# Editing a minibinder against a Luteibacter cysteine hydrolase family protein

The target was a cysteine hydrolase family protein from Luteibacter. Its binding site was a largely helical surface, with nonpolar side chains bordered by charged ones.

Target sequence: MSQTQDRPALLILDVFNTFDFPGGDALYRHALPAVDRIRRLRERFHRKRLPVIFVNDLLGHWEYGFDQLVDHVAASGPHGMSMVRALKPDERDLRLLKPRHSAFFETALPSLLHHLETRQIVVTGIAGDSCVLCTVLDAYVRGFEAIVPTDATASQTVERNDRVLAHLRETCAVRTPASADVLPD

Starting binder sequence: MKKIDKLYVTITPNGVVSFSTSENPDKDLLMRMQAKNASEEKILAAAEVFKRVKGMDDAEIVIIRL

Modelled complex:
Amino acid sequence: MSQTQDRPALLILDVFNTFDFPGGDALYRHALPAVDRIRRLRERFHRKRLPVIFVNDLLGHWEYGFDQLVDHVAASGPHGMSMVRALKPDERDLRLLKPRHSAFFETALPSLLHHLETRQIVVTGIAGDSCVLCTVLDAYVRGFEAIVPTDATASQTVERNDRVLAHLRETCAVRTPASADVLPD
Amino acid sequence: MKKIDKLYVTITPNGVVSFSTSENPDKDLLMRMQAKNASEEKILAAAEVFKRVKGMDDAEIVIIRL
Repeated sequence: MSQTQDRPALLILDVFNTFDFPGGDALYRHALPAVDRIRRLRERFHRKRLPVIFVNDLLGHWEYGFDQLVDHVAASGPHGMSMVRALKPDERDLRLLKPRHSAFFETALPSLLHHLETRQIVVTGIAGDSCVLCTVLDAYVRGFEAIVPTDATASQTVERNDRVLAHLRETCAVRTPASADVLPD
Repeated sequence: MKKIDKLYVTITPNGVVSFSTSENPDKDLLMRMQAKNASEEKILAAAEVFKRVKGMDDAEIVIIRL
């Protein structure tokens, strides 16, 4: 009997941001508790030897590699530095840059997930009503099973974030558990 | 002032799906994804979520197959 082994991968979207835009302070404030939950998920995935993939907007810097982008964000001010201190990738993490909202669009993510033989993804990061939304919709159309933990995403307001999760549940059957219930123990 | 009353969903033969506010997706592109072999039902579900989250609740979804 062929076993369908689909070990989940953790996607961490766009946590490296400068927050230098209208509404950036609000997004930062809502992101802080989400980042704490993402950090705990990342440790859990690492302990279980499951993939952790950072996918971050290149922020207009087509000339940067991922680590250069992280350094840019850390140098941009205290909000960016706080995110880098919390979640800086290391050699256990995979990392991709993306030019647009969806982590799948014009990135190596589809090829990487195929290589990992992963059809289930746990999608986290910011913003819930932007890059998270677009990535989950792209995953849905591609036939991936997406799980979006309620407390591991953030938008500029709680209401906007709750609205995204409700629509994803109702229309696309996306599971939105608490992050503590993702890979428990 | 004109409101967005239509969300165009353009589907190419090779499965590229674009959400836009005009019939030419390159002009007013909102989202693009690769949906090879995706059912129209899934594409419509994604478009429905997208429009409602992006504040286009009353927009008509218009599918254009190229």

The binder had 66 residues, so every residue numbered 100 or above here belongs to the target. A binder strand, including Met31 and Met33, lay against Cys134, Leu137, Asp138 and Val141. A loop passed over Val141, and a helix ran from Tyr140 across Leu137 toward Arg163.

All structures and binding effects described here were computed, not measured. Each variant was built from and compared with the template, the best design up to that point.

## 1. Positions 49 and 52

Alanine in place of Val49, with asparagine in place of Arg52, was predicted to be deleterious. Valine had touched Leu137, His167 and Thr171, whereas alanine reached only Thr171. Asn52 kept arginine's contacts, although the Gln34 backbone lost its hydrogen bond to Arg142. Reduced packing at position 49 was the likelier cause.

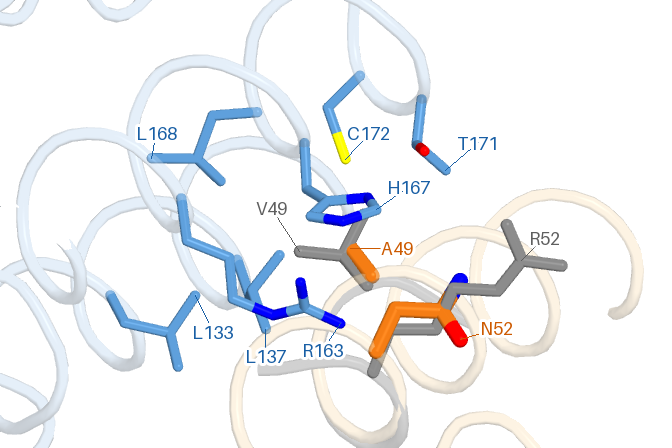
Alanine in place of Val49 and asparagine in place of Arg52 near Leu137, His167 and Thr171, with old side chains gray, new ones orange and target residues blue. Dashes in these pictures mark polar contacts in a single prediction; the text counts only contacts that most of the models share.

## 2. Positions 42 and 50

With glutamate in place of Lys42 and serine in place of Phe50, computed binding went down sharply. Lys42 had rested on Tyr140 and hydrogen-bonded to its backbone, while Phe50 had covered Leu137. The variant could not be placed reliably on the target, leaving no new contacts to interpret.

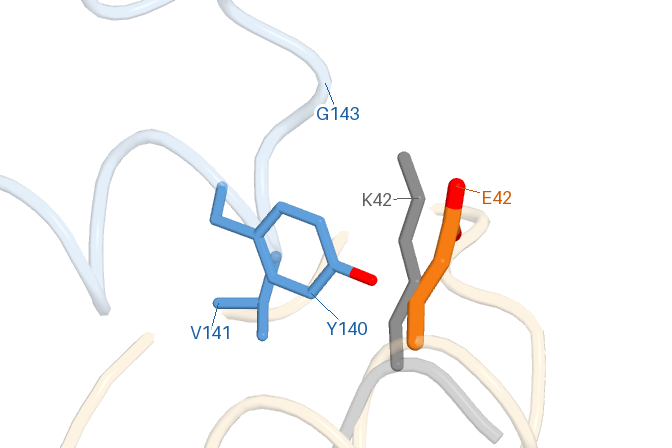
Glutamate in place of Lys42, beside Tyr140 and Val141.

## 3. Positions 42 and 50

Isoleucine in place of Lys42 and tryptophan in place of Phe50 lowered predicted affinity. Tryptophan still met Leu137. Isoleucine touched both Tyr140 and Val141, but its hydrocarbon side chain could not supply lysine's hydrogen bond, a loss that may have outweighed the added packing.

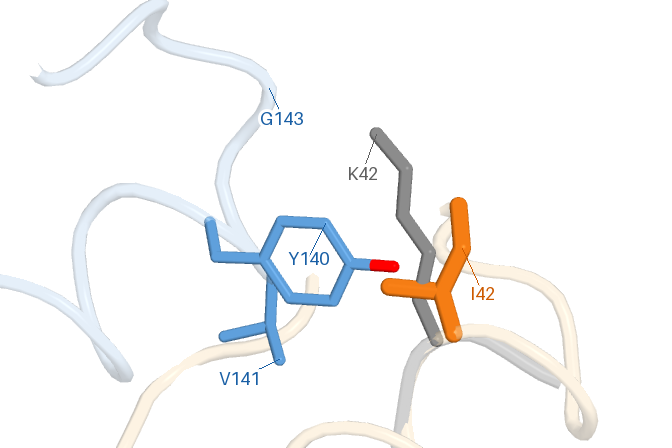
Isoleucine in place of Lys42, beside Tyr140 and Val141.

## 4. Positions 42 and 43

Glutamine in place of Lys42 and aspartate in place of Ile43 were predicted to destabilize the complex greatly. Gln42 stayed against Tyr140 without the hydrogen bond. Position 43 only grazed Val141 before and after, so the contacts did not readily explain so large a loss.

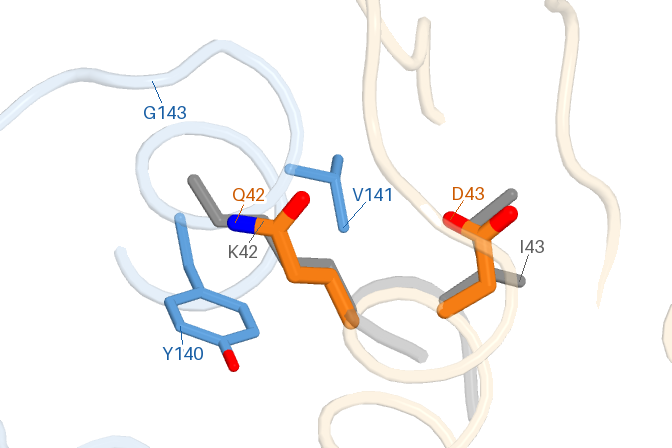
Glutamine in place of Lys42 and aspartate in place of Ile43, near Tyr140 and Val141.

## 5. Positions 42 and 50

Asparagine in place of Lys42, with leucine in place of Phe50, was predicted to be neutral. Asn42 formed its own hydrogen bond to Tyr140, and leucine preserved nonpolar contact with Leu137. Ala35 lost contact with Val141 and Lys54 lost its bond to the Asp129 backbone, at no evident net cost. The template was kept.

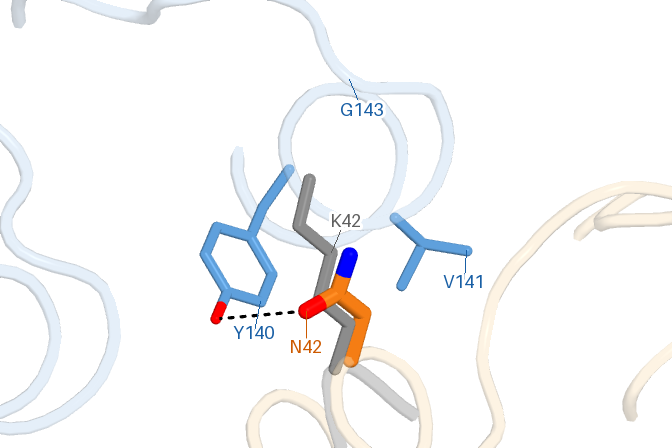
Asparagine in place of Lys42, beside Tyr140 and Val141.

## 6. Positions 52 and 54

Asparagine in place of Arg52 and glutamine in place of Lys54 left computed binding about the same. Position 52 still touched His167 and bonded to Arg163 through its own backbone, an interaction that needed no arginine side chain. Glutamine took over lysine's hydrogen bond to the Asp129 backbone. The pair was not adopted.

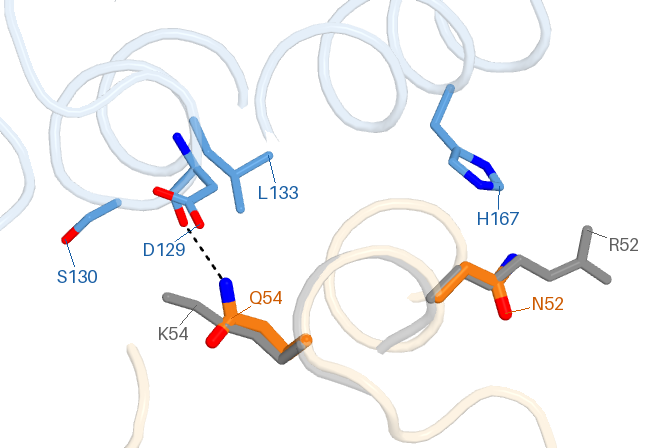
Asparagine in place of Arg52 and glutamine in place of Lys54, near Asp129 and His167.

## 7. Positions 38 and 42

Serine in place of Ala38 and aspartate in place of Lys42 were predicted to be deleterious. Serine gained a hydrogen bond to the Val141 backbone, and aspartate bonded to Tyr140, though not to its backbone as lysine had. The cost of stripping water from these polar groups may have exceeded the return.

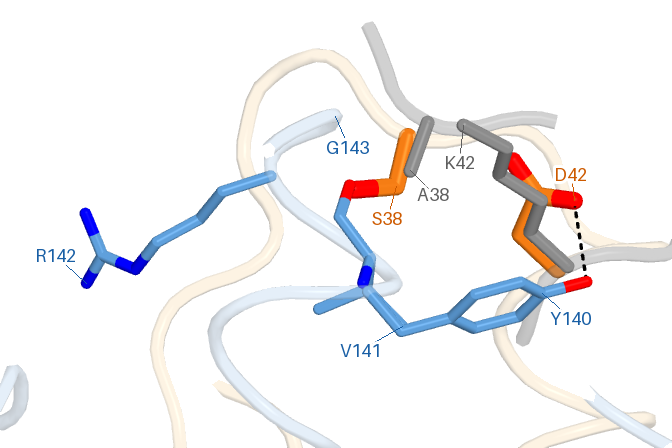
Serine in place of Ala38 and aspartate in place of Lys42, near Tyr140 and Val141.

## 8. Positions 31 and 54

With isoleucine in place of Met31 and phenylalanine in place of Lys54, predicted affinity was much lower. The shorter, branched isoleucine retained Cys134 but no longer reached Leu137. Phe54 exchanged the Asp129 hydrogen bond for contact with Leu133, and Lys42 lost its bond to Tyr140. Either edit could have been responsible.

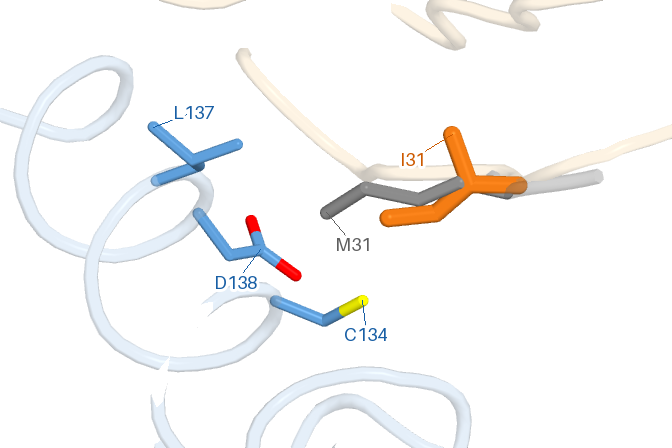
Isoleucine in place of Met31, near Cys134 and Leu137.

## 9. Positions 53 and 54

Alanine in place of Val53 and glutamine in place of Lys54 were predicted to be neutral. Alanine gave up His167 but kept Leu133 and Val164, and Gln54 maintained the Asp129 bond. Val49 gained contact with Leu168, perhaps in compensation. The template did not change.

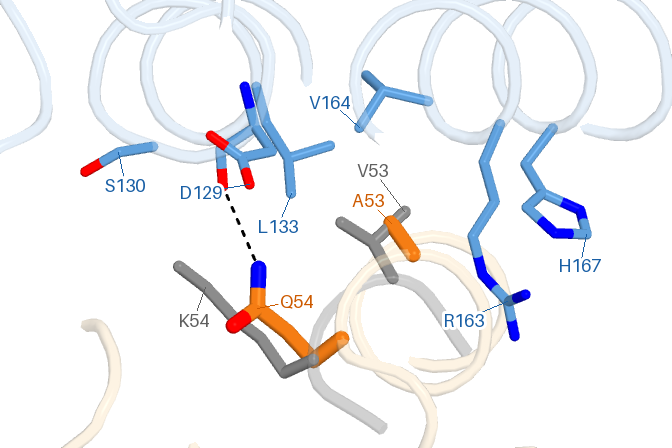
Alanine in place of Val53 and glutamine in place of Lys54, near Asp129, Leu133 and Val164.

## 10. Positions 35 and 46

Leucine in place of Ala35 and isoleucine in place of Ala46 were predicted to be strongly deleterious. Leu35 still met Val141, and Ile46 reached Val141 as well as Leu137. However, Ala38 parted from Val141, Ala45 parted from Tyr140, and the Lys42 hydrogen bond broke. The added bulk probably wedged the surfaces apart.

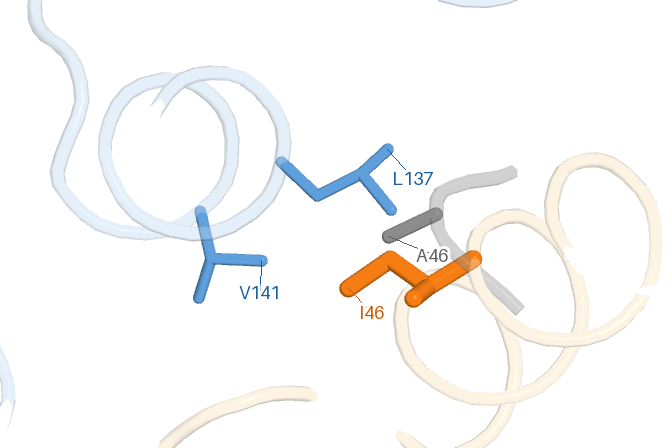
Isoleucine in place of Ala46, beside Leu137 and Val141.

## 11. Positions 38 and 49

With glutamate in place of Ala38 and threonine in place of Val49, computed binding went down. Threonine kept valine's contacts and added Leu168, but brought a hydroxyl into largely nonpolar surroundings. Glu38 lost hold of Val141. Nearby, Gln34 switched its backbone bond from Arg142 to Asp138, Lys36 gained one to Val141, and Lys42 lost its bond to Tyr140, suggesting that the loop had shifted.

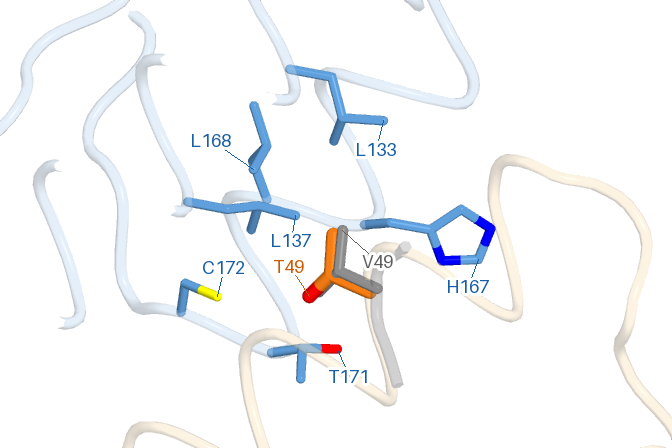
Threonine in place of Val49, near Leu137, His167, Leu168 and Thr171.

## 12. Positions 32 and 54

Leucine in place of Arg32 and methionine in place of Lys54 were predicted to destabilize the complex. Leucine retained Phe105 and added Arg100, but methionine made no lasting contact. The hydrogen bonds from position 54 to Asp129 and from Lys42 to Tyr140 both disappeared, plausibly outweighing that gain.

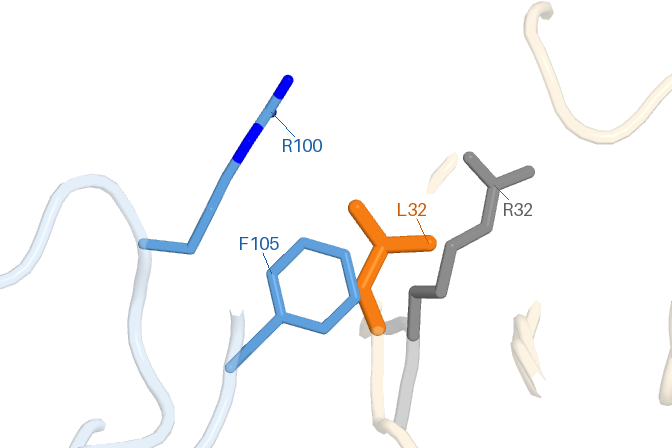
Leucine in place of Arg32, beside Arg100 and Phe105.

## 13. Positions 38 and 46

Glycine in place of Ala38 and arginine in place of Ala46 gave far lower predicted affinity. The alanines had lain against Val141 and Leu137, respectively, and the variant had no dependable bound arrangement. Arginine may have been too large and charged for that space, and glycine may have loosened the loop.

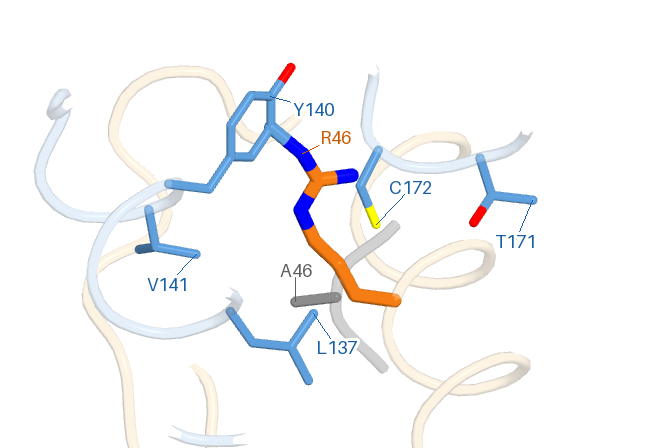
Arginine in place of Ala46, near Leu137, Tyr140 and Val141.

## 14. Positions 35 and 53

With leucine in place of Ala35 and methionine in place of Val53, computed binding fell steeply. Leu35 added contact with Arg142 and Met53 with Arg163, yet Ala38 left Val141 and Lys42 lost its hydrogen bond. Both losses had also accompanied Leu35 in variant 10, suggesting that it crowded the loop, although it was never tested alone.

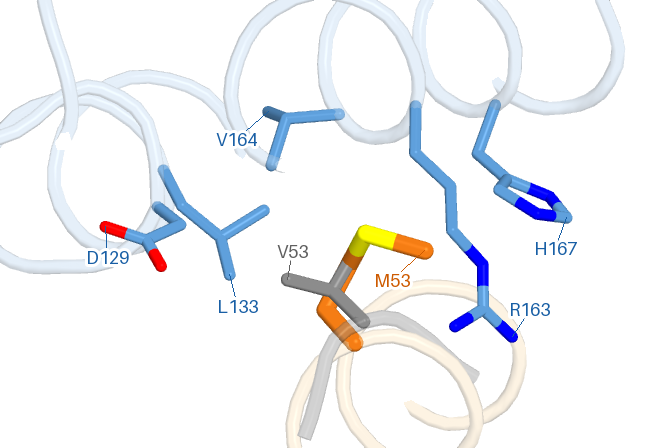
Methionine in place of Val53, near Leu133, Arg163, Val164 and His167.

## 15. Positions 52 and 53

Asparagine in place of Arg52, with alanine in place of Val53, was predicted to be beneficial. Asn52 retained His167 and the backbone bond to Arg163, while Ala53 kept Leu133 and Val164 but released His167. Val49 gained Leu168, and Gln34 lost its bond to Arg142.

Smaller side chains, with less positive charge near Arg163, may have let the helix settle. Each edit had been neutral alongside Gln54, so the gain may have depended on their pairing. This variant became the template.

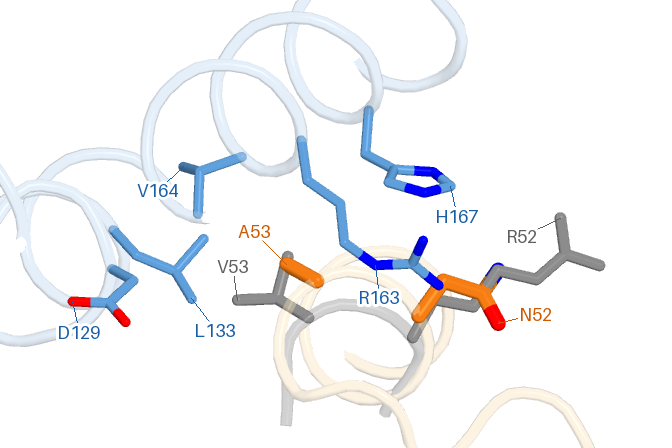
Asparagine in place of Arg52 and alanine in place of Val53, near Leu133, Arg163, Val164 and His167.

## 16. Positions 31 and 45

Phenylalanine in place of Met31 and lysine in place of Ala45 were predicted to stabilize the complex further. Unlike isoleucine, the aromatic ring preserved methionine's contacts with both Cys134 and Leu137. Lysine kept Tyr140 and, with its longer chain, also reached Thr171. Phe50 gained Cys134, while Gln34 met Phe105 and recovered its bond to Arg142. Broader packing probably helped, though the two contributions could not be separated. Both edits were carried forward.

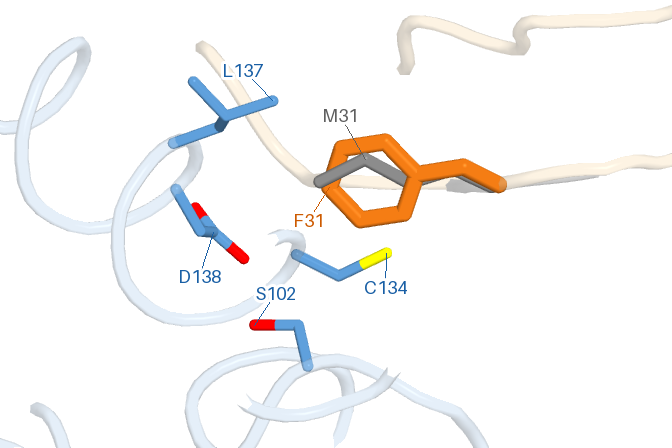
Phenylalanine in place of Met31, near Cys134, Leu137 and Asp138.

## What the target favored

The best design, variant 16, combined Phe31, Lys45, Asn52 and Ala53. Its interface was modelled with confidence, and its predicted affinity was far higher than that of the starting binder.

Final sequence: MKKIDKLYVTITPNGVVSFSTSENPDKDLLFRMQAKNASEEKILKAAEVFKNAKGMDDAEIVIIRL

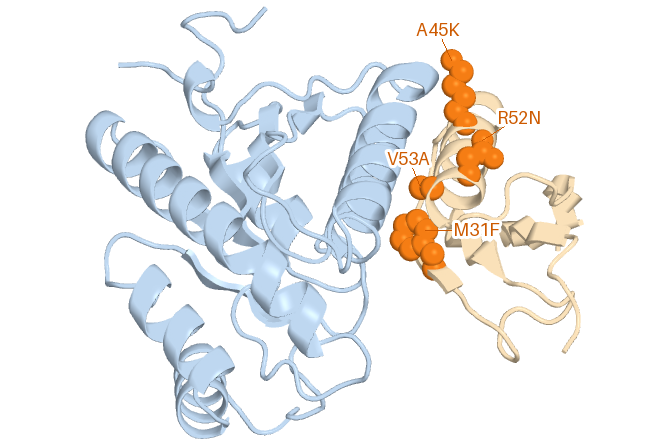
The final complex, with the target pale blue, the binder pale orange and side chains that differ from the start as orange spheres.

The predictions favored a nonpolar core over the target's Leu133, Cys134, Leu137 and Val141, supplied by binder residues Phe31, Met33, Ala46, Val49 and Phe50. Around it, they favored lysine at position 45, introduced with Phe31, and the compact pair Asn52 and Ala53. Polar contacts lined the edge: Lys42 and Lys54 donated hydrogen bonds to the target backbone, and Asp57 formed a salt bridge with Arg163. Asparagine at 42, leucine at 50 and glutamine at 54 appeared tolerable.

The predictions disfavored variants with bulky residues at 35 or 46, replacements for Ala38, a smaller or more polar residue at 49, or a nonpolar one at 54. Every variant that lost hydrogen bonding between position 42 and Tyr140 also fared worse. Because edits came in pairs, these preferences remain inferences, but additional contacts repeatedly failed to raise computed binding when that end of the interface was disturbed.